The target is a putative TetR family transcriptional regulator from Pseudomonadota.

Target sequence: MTTTADDAGKRFSPKAIITREKILAAAMDLFYVNGYHATGVDRIIAHAHVSKGNFFHHFSNKAELAIAVLDWYKERAIRELGIRMPHETDTPAVELMNLLRGMARRSANYGGECDIRGCIFGNFALELSVENEEIRRRIQAAFDDFRSLIRGYLDRAVQLGALRNDWDLEVTSTVILSLVEGALLLDKTAQRPRDVLTVLDYIEGMLRDHAAPTA

Starting binder sequence: SKYEEFKGDPAFELLKDVFHGFLKEGLTTEADVAELRRDMKEEAPEVTDEMFDLLAAEFMDYVRRNQ

Folding the sequences together gives this model.
């Protein structure tokens, strides 16, 4: 008789959850440092300190794991930033800047203070978008989510009368995402957080330039 | 605070992720947490009792507030 790993009495045991989290963290570390192609499953297993059997209980292959890592990282990043969502704030332009600054700090500091490694979504987009359709779609969905979140703050600010409504917020959301991702790439090359700070100042100035008249 | 002292430590971050997984899977009882403590000693011995006590207390407070 064969049962699935997920049909135990509580669906998952504490050990299963610990094992999954160890695998995800190890894969994230190795993908971030070495890239997807240079990271073998055996290295992930060793780095996570789990058995090969336990690994394959949770993930059938590296691509499935990479997709899980992207979803896991997005959830973790949002939780760690502690930001209020657009509908939860009366100061959405400030909260947008908090989001963008938080993303920049995490990308600059992931893996220790010595190395700037960029955005994992940006890194994977560059490595994998042409050759792996399923991963490409998941990365695209993550970028679409980020764009929508940015747009949500802008819409909220207009709704509250903090920003004027005479500019194209969809275009602006795309420009903001593009500038931040581009700056993180440039800072990865420079190995210092210079261009992202310039871009954040520019974005803040752009929001200020579109402030509605003082109420 | 002890939270700020532990923030960023890989063991502490792993345990935070594990407790988040517990919430997602509905493992919210004192018995579940006691089992986790035993399993963490085997699977991630770098997690100290102090780290565990802090996060378990926060977890149980969250669960109680949201019942």
């Amino acid at each position: 008789m064969t049962t699935t790993a997920d049909d135990a009495g509580k669906r998952f045991s504490p050990k299963a959850i610990i094992t999954r989290e160890k695998i995800l963290a190890a894969a994230m570390d190795l993908f971030y440092v070495n890239g997807y192609h240079a990271t073998g499953v055996d290295r992930i297993i060793a780095h996570a300190h789990v058995s090969k059997g336990n690994f394959f209980h949770h993930f059938s292959n590296k691509a499935e794991l990479a997709i899980a890592v992207l979803d896991w990282y997005k959830e973790r990043a949002i939780r760690e930033l502690g930001i209020r969502m657009p509908h939860e704030t009366d100061t959405p332009a400030v909260e947008l800047m908090n989001l963008l600054r938080g993303m920049a700090r995490r990308s600059a500091n992931y893996g220790g203070e010595c190395d700037i490694r960029g955005c994992i979504f940006g890194n994977f987009a560059l490595e994998l978008s042409v050759e792996n359709e399923e991963i490409r779609r998941r990365i695209q969905a993550a970028f679409d989510d980020f764009r929508s979140l940015i747009r949500g703050y802008l819409d909220r600010a207009v709704q509250l009368g903090a920003l004027r409504n005479d500019w194209d917020l969809e275009v602006t959301s795309t420009v903001i995402l593009s500038l931040v991702e581009g700056a993180l790439l440039l800072d990865k090359t420079a190995q210092r957080p210079r261009d992202v700070l310039t871009v954040l100042d520019y974005i803040e100035g752009m929001l200020r330039d579109h402030a509605a008249p003082t109420a | 605070s002890k939270y700020e002292e532990f923030k960023g430590d890989p063991a502490f971050e792993l345990l935070k992720d594990v407790f988040h997984g517990f919430l997602k899977e509905g493992l919210t009882t004192e018995a579940d947490v006691a089992e986790l403590r035993r399993d963490m000693k085997e699977e991630a011995p770098e997690v100290t009792d102090e780290m565990f006590d802090l996060l378990a207390a926060e977890f149980m407070d969250y669960v109680r507030r949201n019942q």

Every structure and outcome here is a computational prediction, not a measurement.

## Mutant 1: L27F

We begin with L27F, in a binder loop where leucine only grazes the target's Phe12 and Ile17. The mutant ranks lower, so the starting sequence remains our working design. The ring lies against target Lys10, Ser13, Pro14 and Ile17, but binder Glu25 loses touch with Phe12, and binder Glu35 with Pro14. Its bulk may displace useful neighbours.

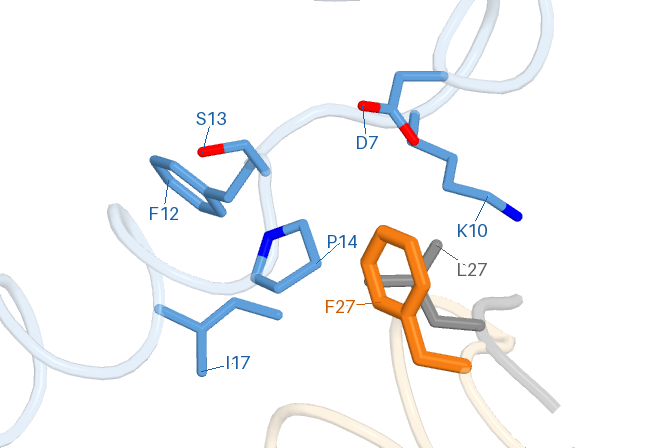
L27F near target Lys10, Phe12, Ser13, Pro14 and Ile17, with the old side chain gray, the new one orange and target residues blue. Each close-up shows one of several predicted models, with close polar atoms joined by dashes; the discussion ignores those that don't recur across predictions.

## Mutant 2: M40I

In the binder's third helix, M40I replaces a methionine resting on target Ile18. The predicted effect is positive, and we carry Ile40 forward. It touches the same residue, perhaps with less flexibility to give up. Binder Glu13 also gains a salt bridge to target Arg76, though it does so with L27F too.

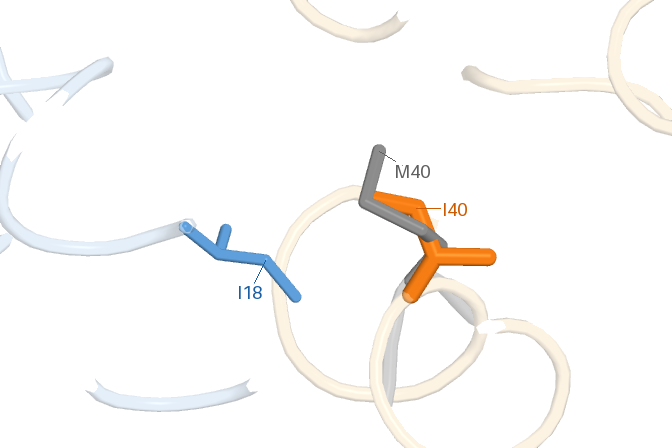
M40I beside target Ile18.

## Mutant 3: K24S

Now to the second helix, where K24S replaces a lysine salt-bridged to target Glu75. This mutant is predicted to bind more weakly than the working design. Serine makes no lasting target contact, so the missing charge pair is the likely cost.

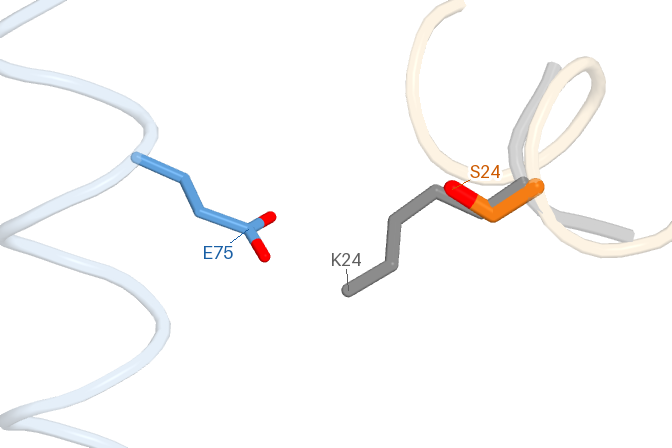
K24S beside target Glu75.

## Mutant 4: L14I

On the same helix, L14I changes a leucine nestled against target Glu21 and Lys22. It ranks far lower. The binder can no longer be placed reliably, so we have no new contacts to read. Possibly isoleucine, which branches nearer the backbone, fits this spot poorly.

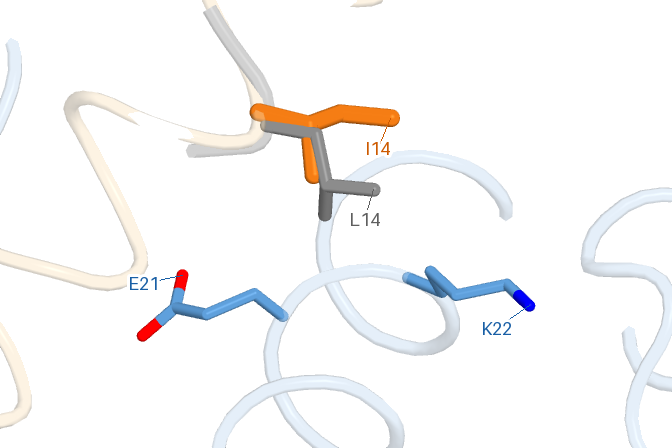
L14I with target Glu21 and Lys22.

## Mutant 5: E43W

E43W replaces a third-helix glutamate that touches target Ile18 and hydrogen-bonds through its backbone to target Lys22. The predicted effect is strongly negative. Tryptophan keeps that bond but trades Ile18 for target Lys15. That lysine loses its salt bridge with binder Glu42 and its packing with binder Asp39, which now bonds to its backbone. The large ring probably disrupts this charged cluster.

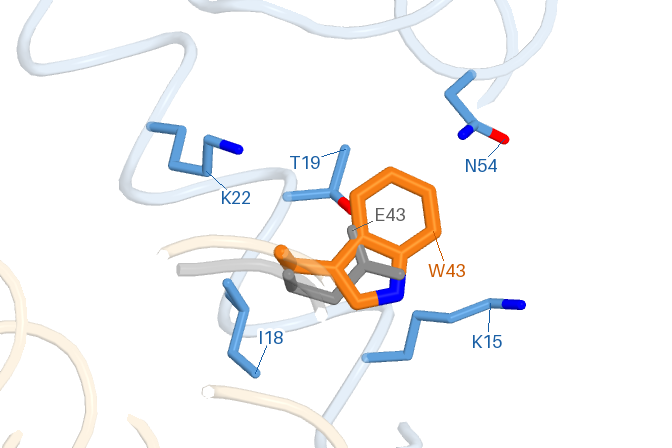
E43W among target Lys15, Ile18 and Lys22.

## Mutant 6: K24Y

K24Y puts tyrosine in place of the second-helix lysine that pairs with target Glu75. The mutant ranks lower. Tyrosine reaches target Met1 instead, and binder Asp17 stops packing against target Arg76. Binder Asp39 and Glu43 gain contacts with target Lys15, but these apparently cannot repay the lost salt bridge.

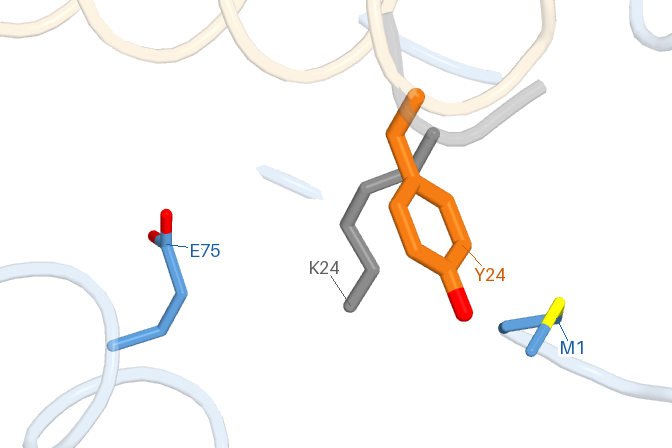
K24Y with target Met1 and Glu75.

## Mutant 7: L36I

Next is L36I, at a third-helix leucine that covers target Pro14 and Ile18. Binding is predicted to be much weaker. Isoleucine only skims those two residues, although binder Phe22 gains contact with Ile18 and binder Asp39 bonds to the backbone of target Lys15. Both side chains are hydrophobic and equal in size, so shape seems to decide the fit.

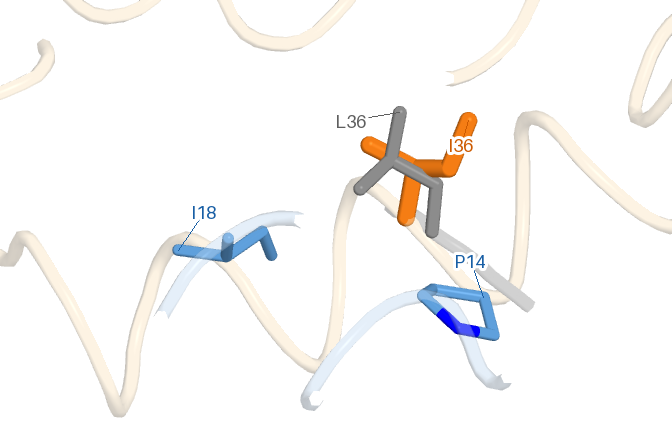
L36I facing target Pro14 and Ile18.

## Mutant 8: D17R

D17R reverses a charge in the second helix. The aspartate lies against target Glu21, Trp72 and Arg76, sharing Glu21's negative charge but forming salt bridges with target Arg76 and Arg79. This mutant ranks far lower. No dependable bound arrangement emerges, plausibly because a positive side chain would forfeit both bridges and repel the two arginines.

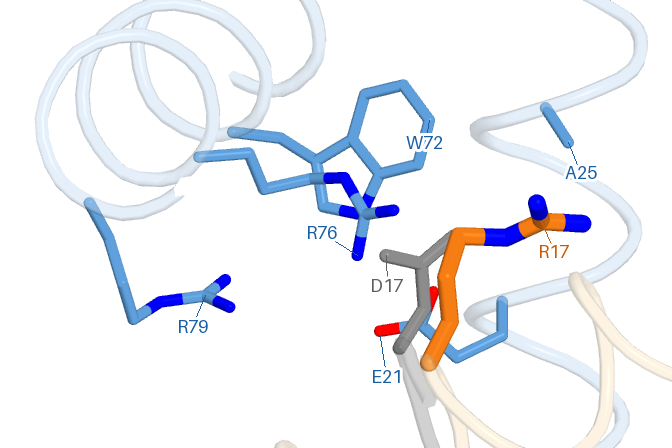
D17R among target Glu21, Trp72, Arg76 and Arg79.

## Mutant 9: E25A

E25A shortens a second-helix glutamate that leans on target Phe12 and Ile17. Here the predicted effect is negative. Alanine retains only Phe12, and binder Asp17 loses its packing against target Arg76. The inference is that even a charged side chain can supply useful carbon surface.

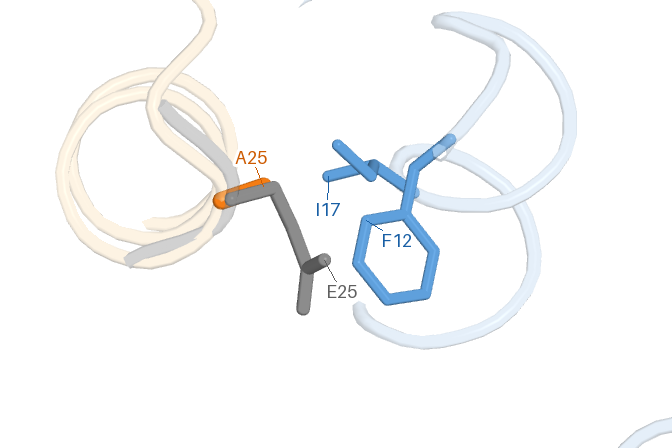
E25A beside target Phe12 and Ile17.

## Mutant 10: F22M

Nearby on that helix, F22M replaces a ring in contact with target Pro14 and Ile17. The mutant is predicted to bind more tightly and becomes the working design, M40I+F22M. Methionine keeps both partners, while target Lys15 gains a backbone hydrogen bond with binder Asp39, plus packing and a salt bridge with binder Glu43. A more pliable side chain may let the third helix settle better.

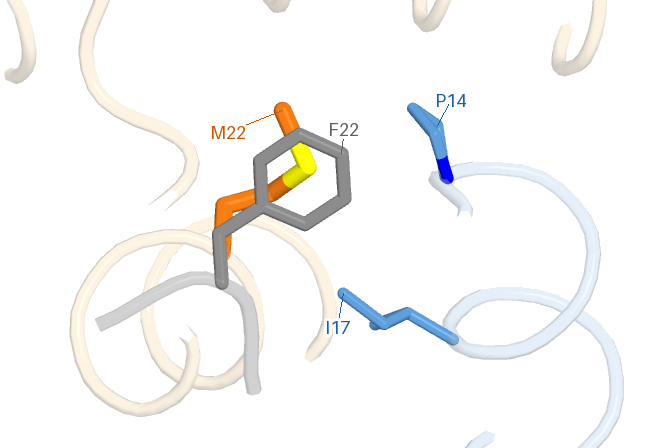
F22M against target Pro14 and Ile17.

## Mutant 11: Q67R

Q67R changes the binder's last residue, a loop glutamine with no persistent target contact. The ranking is essentially unchanged, and we keep glutamine. Arginine finds no partner either, presumably because it is too far from the interface.

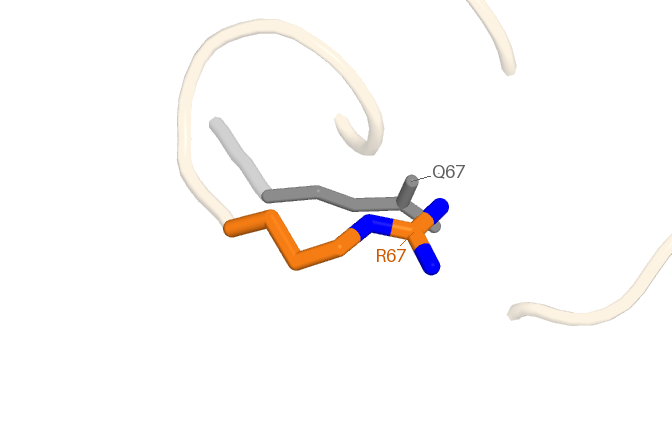
Q67R, with no target residue near enough to show.

## Mutant 12: I40L

I40L swaps the third-helix isoleucine on target Ile18 for leucine. The predicted effect is about neutral, so Ile40 stays. Leucine holds the same contact, and binder Leu27 picks up target Ile17. Unlike binder positions 14 and 36, this site seems to accept either branching pattern.

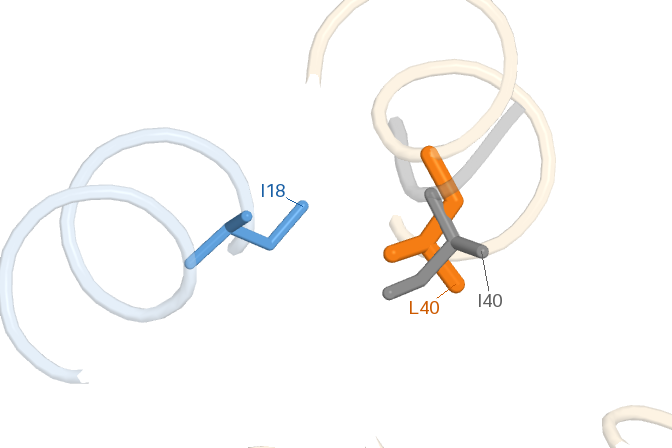
I40L next to target Ile18.

## Mutant 13: D39Y

One residue earlier, D39Y replaces an aspartate that rests against target Lys15 and hydrogen-bonds to its backbone. The mutant ranks about level, and we retain Asp39. Tyrosine still touches Lys15, but the hydrogen bond goes, as does binder Glu43's packing there. Either those contacts matter little or the ring compensates.

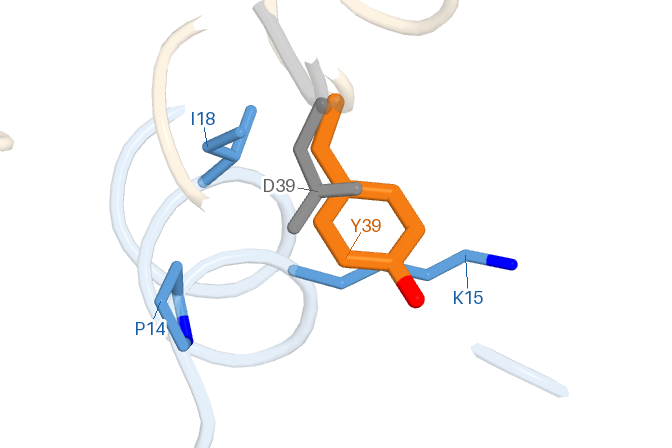
D39Y near target Pro14, Lys15 and Ile18.

## Mutant 14: I40F

With I40F, an aromatic ring replaces the third-helix isoleucine that meets target Ile18. The prediction is for weaker binding. Phenylalanine still meets Ile18, binder Leu27 gains target Ile17, and binder Glu43 loses its packing on target Lys15. We have seen both shifts in neutral mutants, so the contacts don't explain this result; the ring may simply be too bulky.

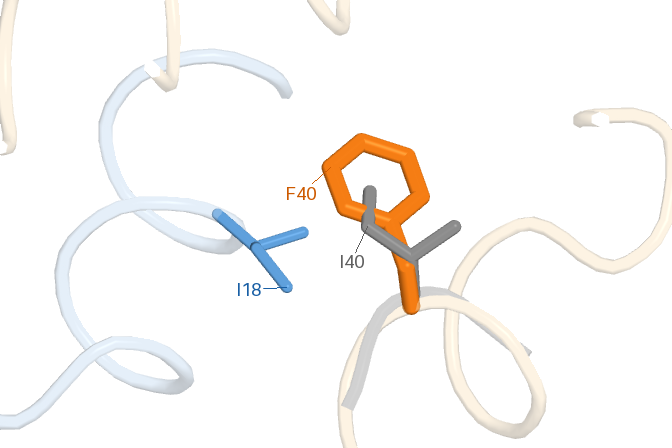
I40F alongside target Ile18.

## Mutant 15: K24Y

K24Y, now with Met22 in the binder, replaces the second-helix lysine bridging to target Glu75. It ranks lower than the working design. This time tyrosine has no stable partner on the target. Every replacement tried here removes the salt bridge, making that the likely common cause.

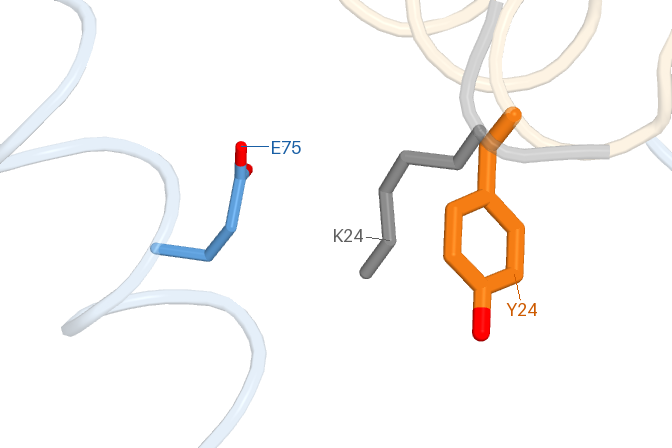
K24Y near target Glu75.

## What the target wants

The best design is M40I+F22M, which ranks far higher than the start and has a confidently predicted interface.

Final binder sequence: SKYEEFKGDPAFELLKDVFHGMLKEGLTTEADVAELRRDIKEEAPEVTDEMFDLLAAEFMDYVRRNQ

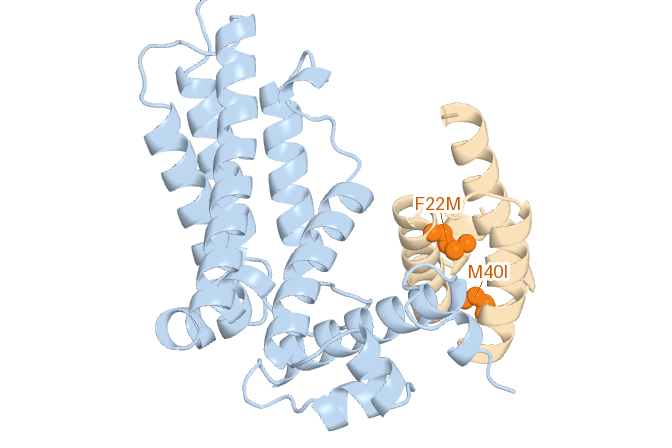
The final complex, with the target pale blue, the binder pale orange and the M40I+F22M side chains as orange spheres.

So what do the predictions favor? Over the target's Pro14, Ile17 and Ile18, they favor well-fitted, nonaromatic hydrophobic side chains from the binder's second and third helices: methionine at 22, leucine at 36, and isoleucine or leucine at 40, alongside the untested Val18. They also favor binder Leu14 against target Glu21 and Lys22, and the reach of binder Glu25 across target Phe12 and Ile17.

Around that patch, they favor complementary charges: binder Asp17 facing target Arg76 and Arg79, binder Lys24 facing target Glu75, and binder Glu43 facing target Lys15 and Lys22.

On the binder, they argue against reversing the charge at 17, losing it at 24, and placing the tested aromatic rings at 24, 27, 40 or 43. And they strongly disfavor isoleucine at 14 or 36, however conservative that replacement looks on paper.